# Designing a minibinder for a Coleophoma velvet domain

A tryptophan sits on a strand in this site, among valines and methionines, with polar loops and short helices nearby. The target is a velvet domain-containing protein from Coleophoma, and the binder is an 84-residue miniprotein with three helices. All structures and binding outcomes here are computed predictions, not measurements.

Target sequence: MLGLAVQPPVRARPGMALYPPPVATLSSNVDMFDELSRIWVVATLVQHNGDVVADRVTGSLSDSAHPMPRALSTHREQAYFCFPNLVIRCPGTYRLRITMMRMDNASHTASPVRVEEQVETVTITVADVECRQPKMTSAERSYLRALRSDGLNIPSPS

Starting binder: KKKKLKQSEALLFLLEMAEKAIEKLKENDPEGFEAYEEYKKKKKKKDDDDDDDDEKAWKKMRELQKKLVEDFNELLQESFKKNQ

In silico complex, binder last:
Amino acid sequence: MLGLAVQPPVRARPGMALYPPPVATLSSNVDMFDELSRIWVVATLVQHNGDVVADRVTGSLSDSAHPMPRALSTHREQAYFCFPNLVIRCPGTYRLRITMMRMDNASHTASPVRVEEQVETVTITVADVECRQPKMTSAERSYLRALRSDGLNIPSPS
Amino acid sequence: KKKKLKQSEALLFLLEMAEKAIEKLKENDPEGFEAYEEYKKKKKKKDDDDDDDDEKAWKKMRELQKKLVEDFNELLQESFKKNQ
């Protein structure tokens, strides 16, 4: 099941990278280690009405499935996906929609890929005004700290 | 191209970009693509600490997955430039 361990900020400025970076997770009661190489995620920007405005966000919009480090294997989470450098270009009210895609070799007449699952983040209000950013929760901070200790290169806030 | 997409249009767009990325992987490394397809036969999650061949296969699969994701991301970025 696709979920979010780290939410994007609820407020952002146009042109500045989102911090904290969103971190999605894949949880399962079934061992998915052999399946991880067949899945990836992509982030798209959506408006409140559901319209997709994908050209208003830049950065690394997709990520492969990274096996969960043992330090974080507490909730049957088997993989994580991170979006460290997303930038929303335009003021407005958005959510990020994270779509998990899977390579499917079973069909010769259908697409070799399918959509498995989607989740949406909290609402992000993007405005060209200075405002204080809400602090990450202590759980989110601990999660990012563990990922950095495992070698994930996440930029510090600017 | 449109600046706004409905959900169904966005899904078709994502599927199209993914198909192109998969075709690029097949063209650039057909033997690696076949290995990628066959990887499912191997399990590596338990106390299996003597499998050098399994570790090499896993690293190769991860490299191919990274190339797929890189190509997919480049196709997305290229498509978004054309919407200006």
């Amino acid at each position: 099941m696709l979920g979010l361990a780290v939410q994007p900020p609820v407020r952002a400025r146009p042109g500045m990278a989102l911090y904290p970076p969103p971190v999605a997770t894949l949880s399962s009661n079934v061992d998915m280690f052999d399946e991880l190489s067949r899945i990836w995620v992509v982030a798209t920007l959506v408006q409140h009405n559901g319209d997709v405005v994908a050209d208003r966000v830049t950065g690394s919009l997709s990520d492969s499935a990274h096996p969960m480090p043992r330090a974080l294997s507490t909730h049957r989470e088997q993989a994580y996906f991170c979006f460290p450098n997303l930038v929303i270009r335009c003021p407005g009210t958005y959510r990020l929609r994270i779509t998990m895609m899977r390579m499917d070799n079973a069909s010769h007449t259908a697409s070799p890929v399918r959509v498995e699952e989607q989740v949406e983040t909290v609402t992000i209000t993007v405005a060209d005004v200075e405002c204080r950013q809400p602090k990450m929760t202590s759980a989110e901070r601990s999660y990012l700290r563990a990922l950095r200790s495992d070698g994930l290169n996440i930029p510090s806030p600017s | 191209k449109k600046k706004k997409l409905k959900q169904s249009e966005a899904l078709l767009f994502l599927l199209e970009m993914a198909e192109k990325a998969i075709e690029k992987l097949k063209e650039n490394d057909p033997e690696g693509f076949e290995a990628y397809e066959e990887y499912k036969k191997k399990k590596k999650k338990k106390d299996d600490d003597d499998d050098d061949d399994d570790e090499k296969a896993w690293k190769k699969m991860r490299e191919l997955q990274k190339k797929l994701v890189e190509d997919f991301n480049e196709l997305l970025q290229e498509s978004f430039k054309k919407n200006q």

Each round mutates the best design so far and is compared with it. Residues belong to the binder unless introduced as the target's.

## Round 1: Glu37Arg + Leu68Tyr + Asn73Leu + Gln77Ala

Q: Glu37 hydrogen-bonds to target Asn105, and Leu68 rests on target Trp40. Asn73 and Gln77 bond to the backbone of target Leu61 and Gly59, respectively. Does this set strengthen predicted binding?

A: No, predicted binding gets much weaker, with no reliable pose. Leucine and alanine side chains cannot hydrogen-bond, so losing the grip on that target loop may contribute.

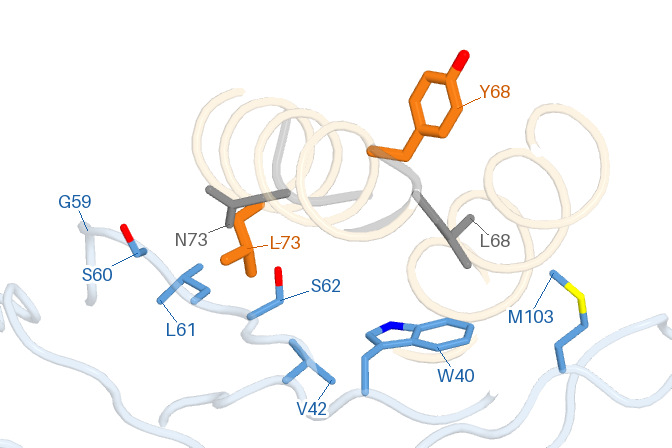
Asn73Leu and Leu68Tyr, laid onto the earlier pose, near target Trp40 and Leu61 (old side chains gray, new orange, target blue). Only one of the repeated predictions is pictured each time, with dashes for its possible hydrogen bonds; the discussion ignores those that don't recur across predictions.

## Round 2: Lys4Ile + Glu19Leu + Trp58Phe

Q: Lys4 bonds to target Gln47 but sits near the like-charged target Arg56. Glu19 bonds to target Ser111, and Trp58 lies against target Phe33 and Pro67. Are these mutations expected to raise binding?

A: They aren't; predicted binding is flat. Ile4 meets target Asp51, Leu19 meets target Pro112 and Val113, and Phe58 keeps target Phe33. New packing may offset the lost hydrogen bonds.

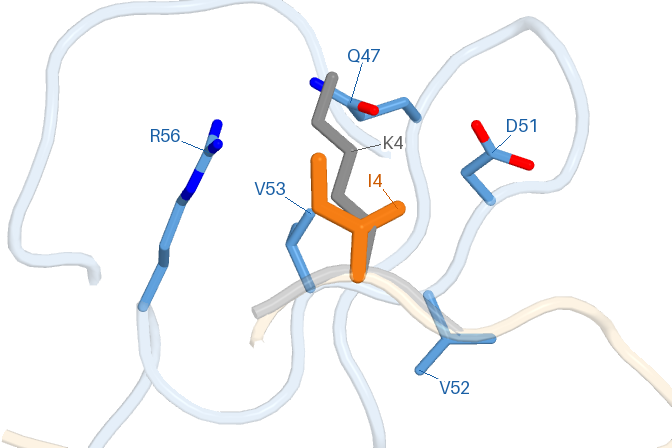
Lys4Ile beside target Gln47, Asp51 and Arg56.

## Round 3: Leu15Ala + Ala18Thr + Met61Phe + Phe80Tyr

Q: Leu15 and Ala18 both cover target Met101 and Val113, with Ala18 also against target Trp40. Met61 grazes target Ser37, and Phe80 touches target Ala54 and Leu61. Where does the variant land against the best design so far?

A: Far below it in predicted binding, without a dependable pose. Shrinking Leu15 may leave a gap, while threonine may crowd the tryptophan.

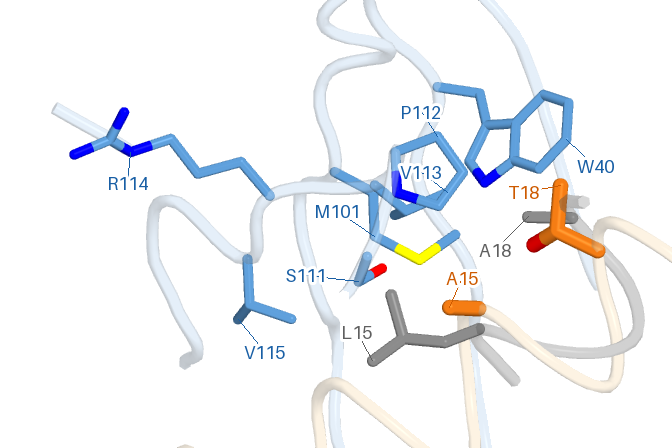
Ala18Thr and Leu15Ala near target Trp40, Met101 and Val113.

## Round 4: Leu5Asn + Glu37Gln + Lys40His + Val69Asn

Q: Leu5 pairs backbones with target Val52, Glu37 bonds to target Asn105, and Lys40 is near target Arg38. Val69 packs against target Trp40 and Ser62 through Ser64. Does this set improve predicted recognition?

A: No, predicted recognition worsens. His40 bonds to target Ser37, and Asn69 to target Ser62 and Asp63. However, position 69 leaves the tryptophan, and Asn5 loses steady contact. The new polar bonds apparently fail to repay such losses.

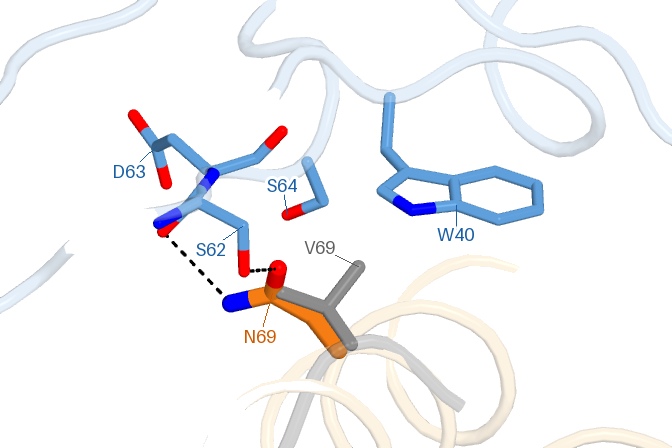
Val69Asn beside target Trp40, Ser62 and Asp63.

## Round 5: Lys3Arg + Leu14Met + Ala18Val

Q: Lys3 only brushes the target. Leu14 nestles among target Val42, Thr44, Thr99 and Met101, while Ala18 faces target Trp40. Is the variant predicted to strengthen or weaken binding?

A: It is predicted to weaken it sharply, and no convincing pose emerges. Helix 1 may lie too close to the target's strands for a branched residue at 18, though methionine could also fit poorly.

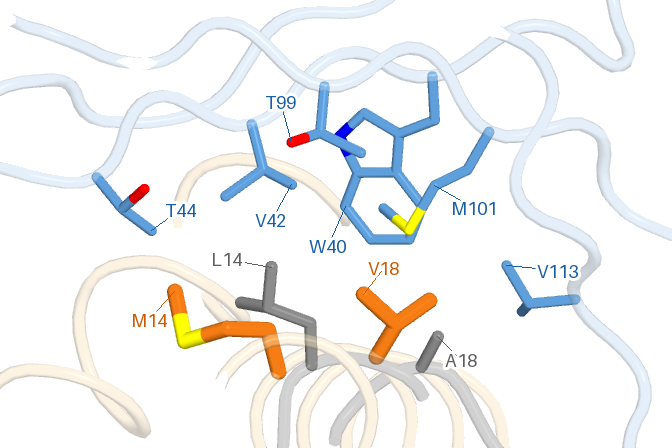
Leu14Met and Ala18Val near target Trp40, Val42 and Met101.

## Round 6: Leu15Phe + Ala18Val + Leu68Lys + Phe80Val

Q: Leu15 touches target Met101 and Val113 through Val115, Ala18 and Leu68 flank target Trp40, and Phe80 meets target Ala54 and Leu61. Good idea or bad idea for predicted binding?

A: Bad idea; computed affinity plunges and the pose is uncertain. Enlarging Ala18 again accompanies a collapse, although placing lysine's charge by the tryptophan is another plausible cause.

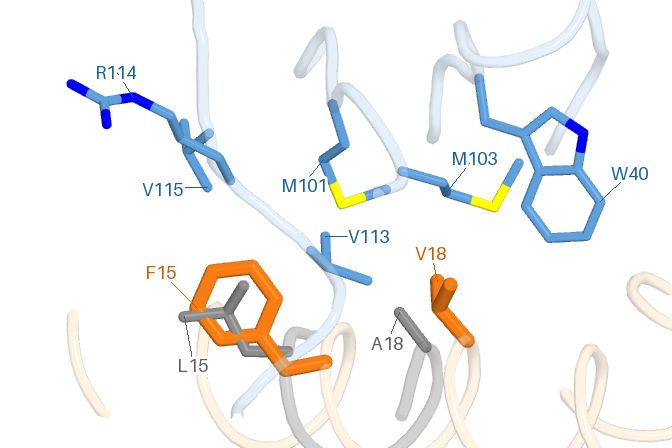
Leu15Phe and Ala18Val near target Trp40, Val113 and Val115.

## Round 7: Leu14Ile + Tyr36Glu + Lys42Leu

Q: Leu14 spans target Val42, Thr44, Thr99 and Met101. Tyr36 bonds to target Ser37's backbone and covers target Met103, while Lys42 has no lasting contact. Does this set strengthen predicted binding?

A: No, predicted binding gets far weaker. Ile14 loses both target threonines, and Glu36 trades the tyrosine's contacts for a salt bridge with target Arg38. Close shape matching probably matters more here than that charge pair.

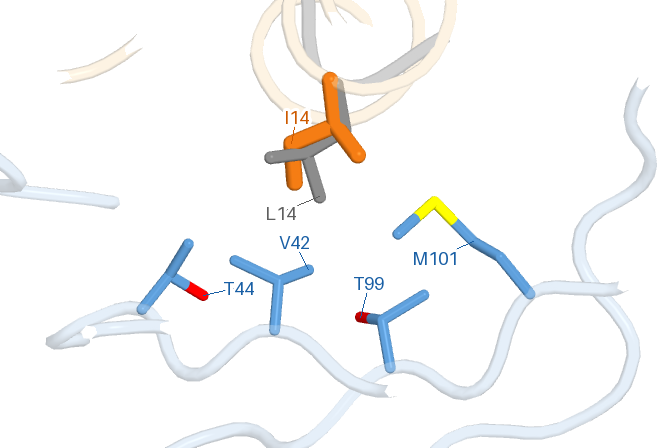
Leu14Ile among target Val42, Thr44, Thr99 and Met101.

## Round 8: Ile22Phe + Phe72Tyr + Phe80Met

Q: Ile22 touches target Met103 and Pro112. Phe72 sits among target Trp40, Val42, Ser62 and Met101, and Phe80 meets target Ala54 and Leu61. Are these mutations expected to raise binding?

A: They aren't; they lower predicted binding. Phe22 additionally reaches target Trp40 and Val113, Met80 adds target Asp55, and Tyr72 loses target Met101. The contacts offer no clear explanation, though the larger residue at 22 may crowd the interface.

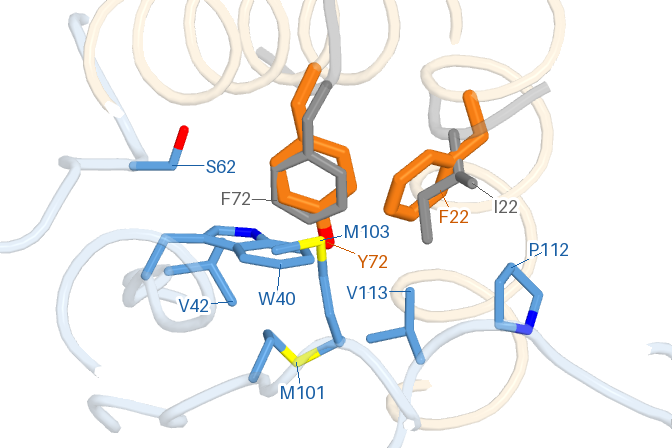
Ile22Phe and Phe72Tyr near target Trp40, Val42 and Met103.

## Round 9: Lys40Leu + Lys44Asp + Gln65His

Q: Lys40 sits near the positive target Arg38, and Lys44 has no stable partner. Gln65 bonds to the backbone of target Leu36 and Ile39. Where does the variant land against the best design so far?

A: Above it in predicted binding, so all three mutations carry forward. Leu40 packs against target Arg38, and Asp44 forms a salt bridge with it. His65 bonds to the backbone of target Ser37 and Ile39 and reaches target Trp40. Turning repulsion into attraction likely helps, but the histidine may share the credit.

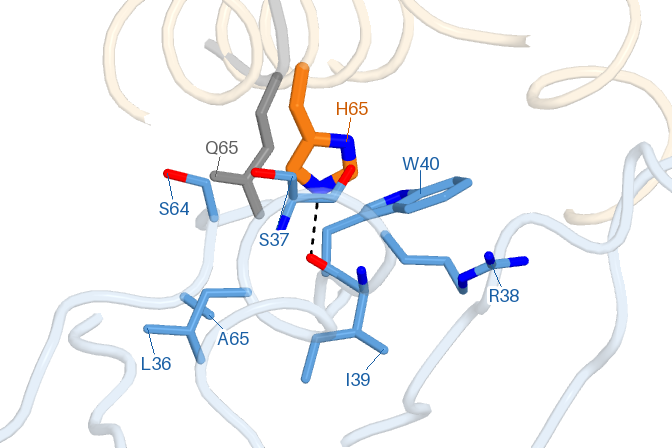
Gln65His beside target Ser37, Arg38, Ile39 and Trp40.

## Round 10: Lys3Arg + Leu11Phe + Leu40Met + Phe72Arg

Q: Lys3 makes a backbone hydrogen bond to target Asp55. Leu11 touches target Val115, Leu40 target Arg38, and Phe72 target Trp40, Val42 and Ser62. Does this set improve predicted recognition?

A: No, predicted recognition worsens greatly, leaving no trustworthy pose. Arginine at 72 is a likely cause, since burying a charge against nonpolar side chains is costly.

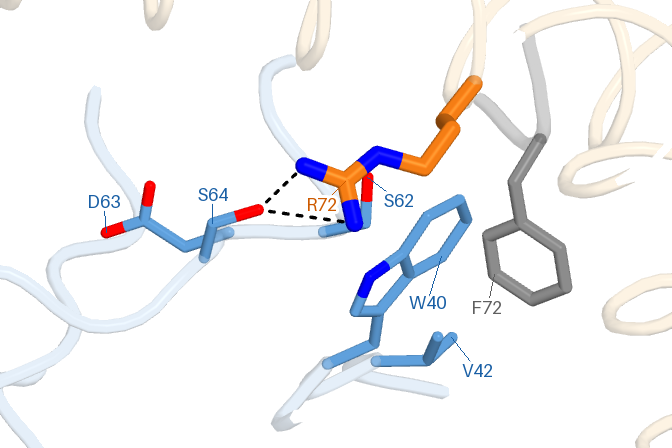
Phe72Arg near target Trp40, Val42 and Ser62.

## Round 11: Lys1Glu + Leu5Arg + Glu37Ser + Phe72Tyr

Q: Lys1 and Glu37 now just skim target Asp55 and Asn105, respectively. Leu5 pairs with target Val52's backbone, and Phe72 adjoins target Trp40, Val42 and Ser62. Is the variant predicted to strengthen or weaken binding?

A: Neither; predicted binding stays about the same. Glu1 and Arg5 make no steady contact, while Tyr72 keeps the phenylalanine's partners. Either ring seems acceptable, which suggests that round 8's decline came from its other mutations.

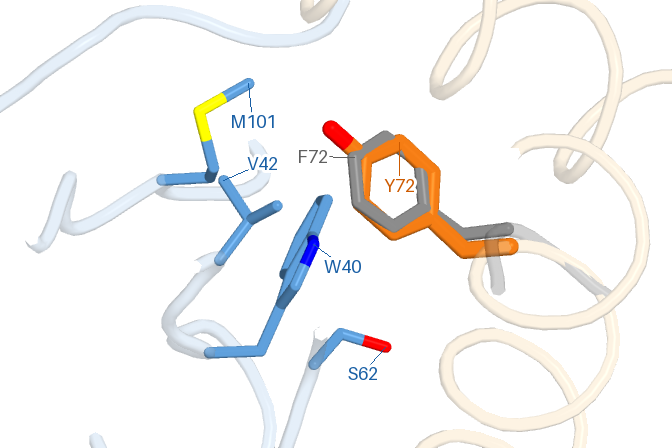
Phe72Tyr beside target Trp40, Val42 and Ser62.

## Round 12: Lys2Glu + Leu11Arg + Phe72Ser

Q: Lys2 lies against the like-charged target Arg56, Leu11 against target Val115, and Phe72 against target Trp40, Val42 and Ser62. Good idea or bad idea for predicted binding?

A: Bad idea; modelled affinity drops. Glu2 finds no partner, Arg11 still touches target Val115, and Ser72 hardly reaches target Trp40. Gln7 also loses its bonds to target Arg97 and Gln118. Removing the ring probably leaves a hollow.

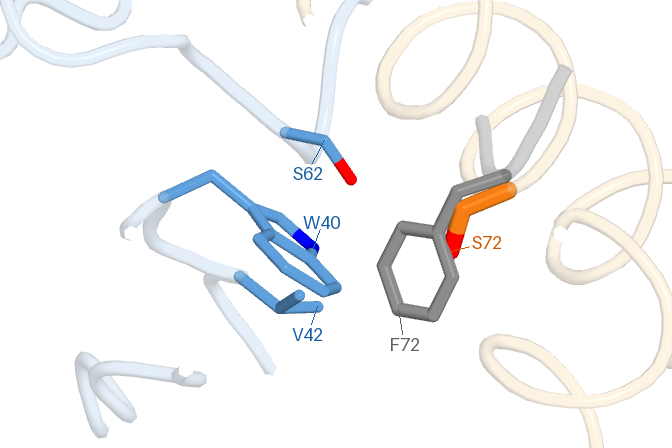
Phe72Ser beside target Trp40, Val42 and Ser62.

## Round 13: Leu5Met + Asn73Asp + Gln77Asn + Phe80Leu

Q: Leu5, Asn73 and Gln77 bond to the backbone of target Val52, Leu61 and Gly59, respectively. Phe80 touches target Ala54, Asp55 and Leu61. Does this set strengthen predicted binding?

A: Yes, it strengthens predicted binding, and all four mutations carry forward. Met5 adds packing on target Val52, and Asn77 keeps the glutamine's bond. Asp73 bonds to target Leu61's backbone and to both backbone and side chain of target Ser62. Leu80 gives up target Leu61, which Leu76 now covers. Aspartate readily accepts hydrogen bonds from backbone amides and hydroxyls, which may explain part of the gain.

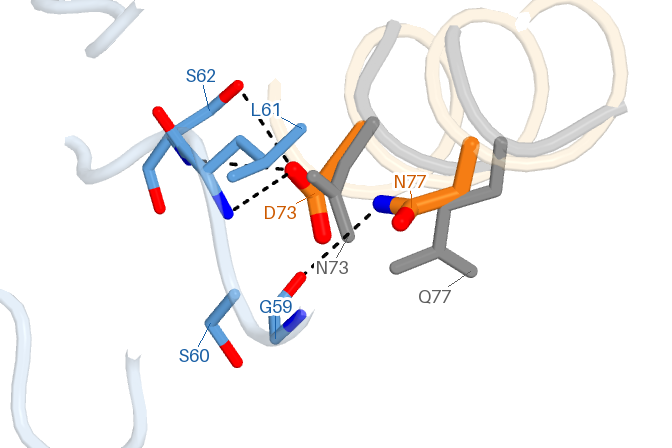
Asn73Asp and Gln77Asn along target Gly59 through Ser62.

## Round 14: Lys41Ala + Phe72Met + Asp73Ala + Leu76Phe

Q: Lys41 grazes target Asn105, and Phe72 meets target Trp40, Val42 and Ser62. Asp73 bonds to target Leu61 and Ser62, while Leu76 covers target Leu61. Are these mutations expected to raise binding?

A: They aren't; they lower predicted binding steeply. Met72 loses target Ser62, Ala73 scarcely touches it, and Phe76 shifts to target Ala54. Asn77 also releases target Gly59. Helix 3 seems to lose its hold on this loop.

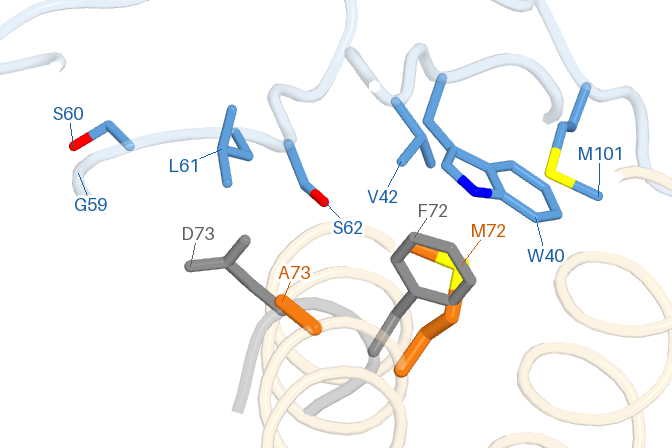
Phe72Met and Asp73Ala near target Trp40, Leu61 and Ser62.

## Round 15: Gln7Ser + Ala10Phe + Val69Tyr + Leu76Met

Q: Gln7 bonds to target Arg97 and Gln118. Ala10 touches target Val52, Val69 target Trp40 and Ser62 through Ser64, and Leu76 target Leu61. Where does the variant land against the best design so far?

A: Far below it in predicted binding. Ser7 loses target Gln118, while Phe10 and Met76 gain neighbours. Tyr69 leaves target Ser62 and Asp63 and bonds to target Ser37's backbone, which Tyr36 releases. Bulky rings replacing small residues may push the helices out of position.

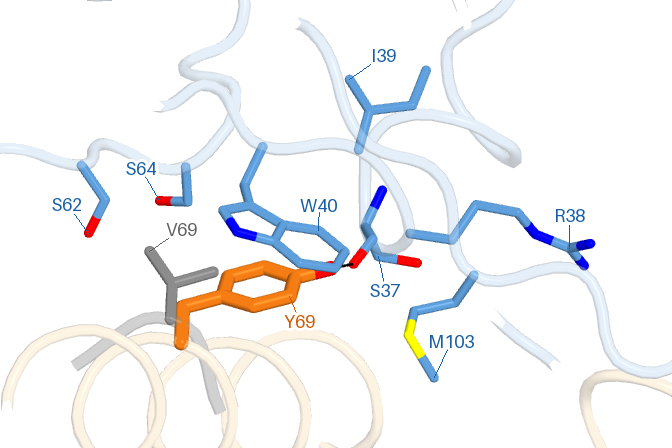
Val69Tyr near target Ser37, Trp40 and Ser64.

## Round 16: Met17Gln + Tyr39Phe + Arg62Val

Q: Met17 has no consistent contact, Tyr39 bonds to target Asp34, and Arg62 bonds to target Ala65's backbone. Does this set improve predicted recognition?

A: No; predicted recognition is essentially unaffected. Both bonds disappear, as do the salt bridges from Lys43 and Asp44, while Val62 settles against target Ser37. These polar links may add little, so Asp44's bridge alone is unlikely to explain round 9.

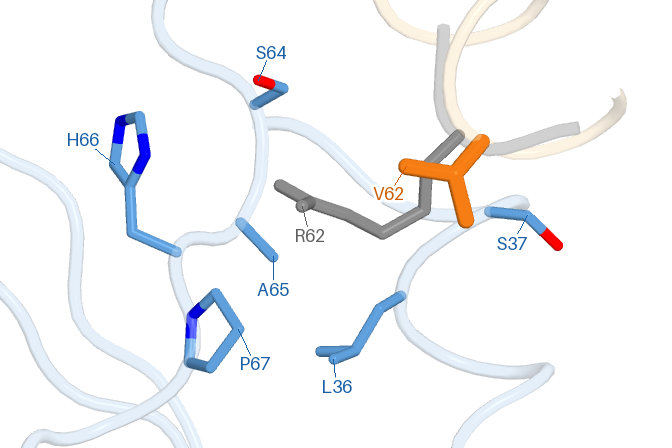
Arg62Val near target Ser37 and Ala65.

## Round 17: Lys4Ile + Glu9Gln + Trp58Gly + Arg62Val

Q: Lys4 bonds to target Gln47, and Glu9 has no steady partner. Trp58 lies against target Phe33 and Pro67, and Arg62 bonds to target Ala65's backbone. Is the variant predicted to strengthen or weaken binding?

A: Neither; predicted binding holds steady. Ile4 touches target Asp51, Gly58 barely reaches target Phe33, and Val62 packs against target Leu36 and Ser37. Even the large Trp58 appears dispensable, though the valine may compensate.

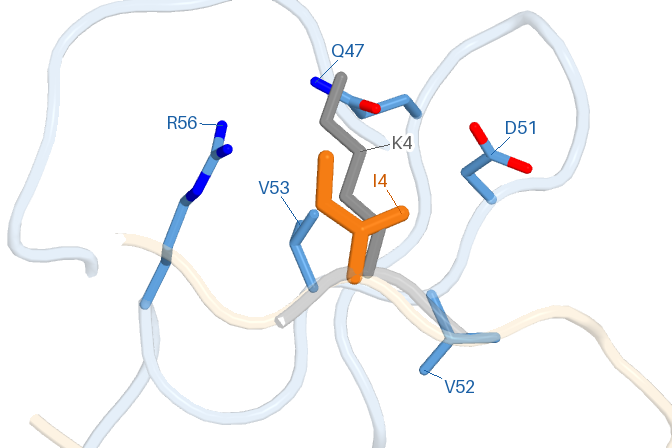
Lys4Ile near target Gln47, Asp51 and Val53.

## The best design

The round 13 design is best overall, with a confidently modelled interface and better predicted binding than the start. It carries Leu5Met + Lys40Leu + Lys44Asp + Gln65His + Asn73Asp + Gln77Asn + Phe80Leu.

Final binder: KKKKMKQSEALLFLLEMAEKAIEKLKENDPEGFEAYEEYLKKKDKKDDDDDDDDEKAWKKMRELHKKLVEDFDELLNESLKKNQ

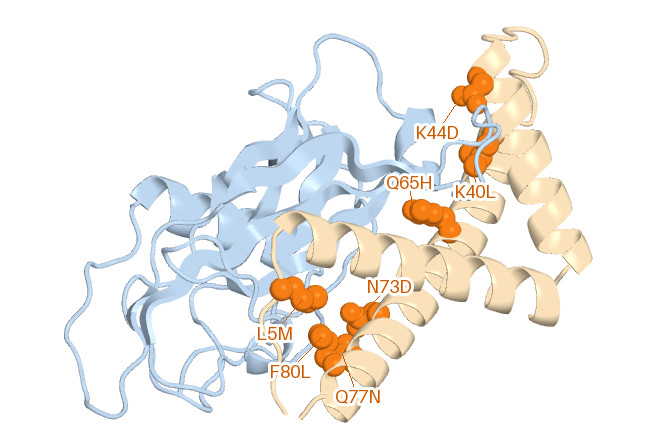
The final complex, with the target pale blue, the binder pale orange and changed side chains as orange spheres.

## What this target wants

Every round combines mutations, so preferences at individual positions are inferences. The predictions favor a snug nonpolar core over target Trp40, Val42, Met101 and Val113: leucines at binder positions 14 and 15, alanine at 18, valine at 69, and phenylalanine or tyrosine at 72.

Around that core, they favor short hydrogen-bonding residues, Asp73 and Asn77, along target Gly59 through Ser62. Tyr36 and His65 suit the backbone around target Ser37, and neutral or acidic side chains at 40 and 44 suit target Arg38. Binder positions 4, 58 and 62 appear forgiving.

The predictions argue against adding bulk at 10, 18, 22 or 69, putting small or charged residues at 72, and removing the hydrogen-bonding side chain at 73.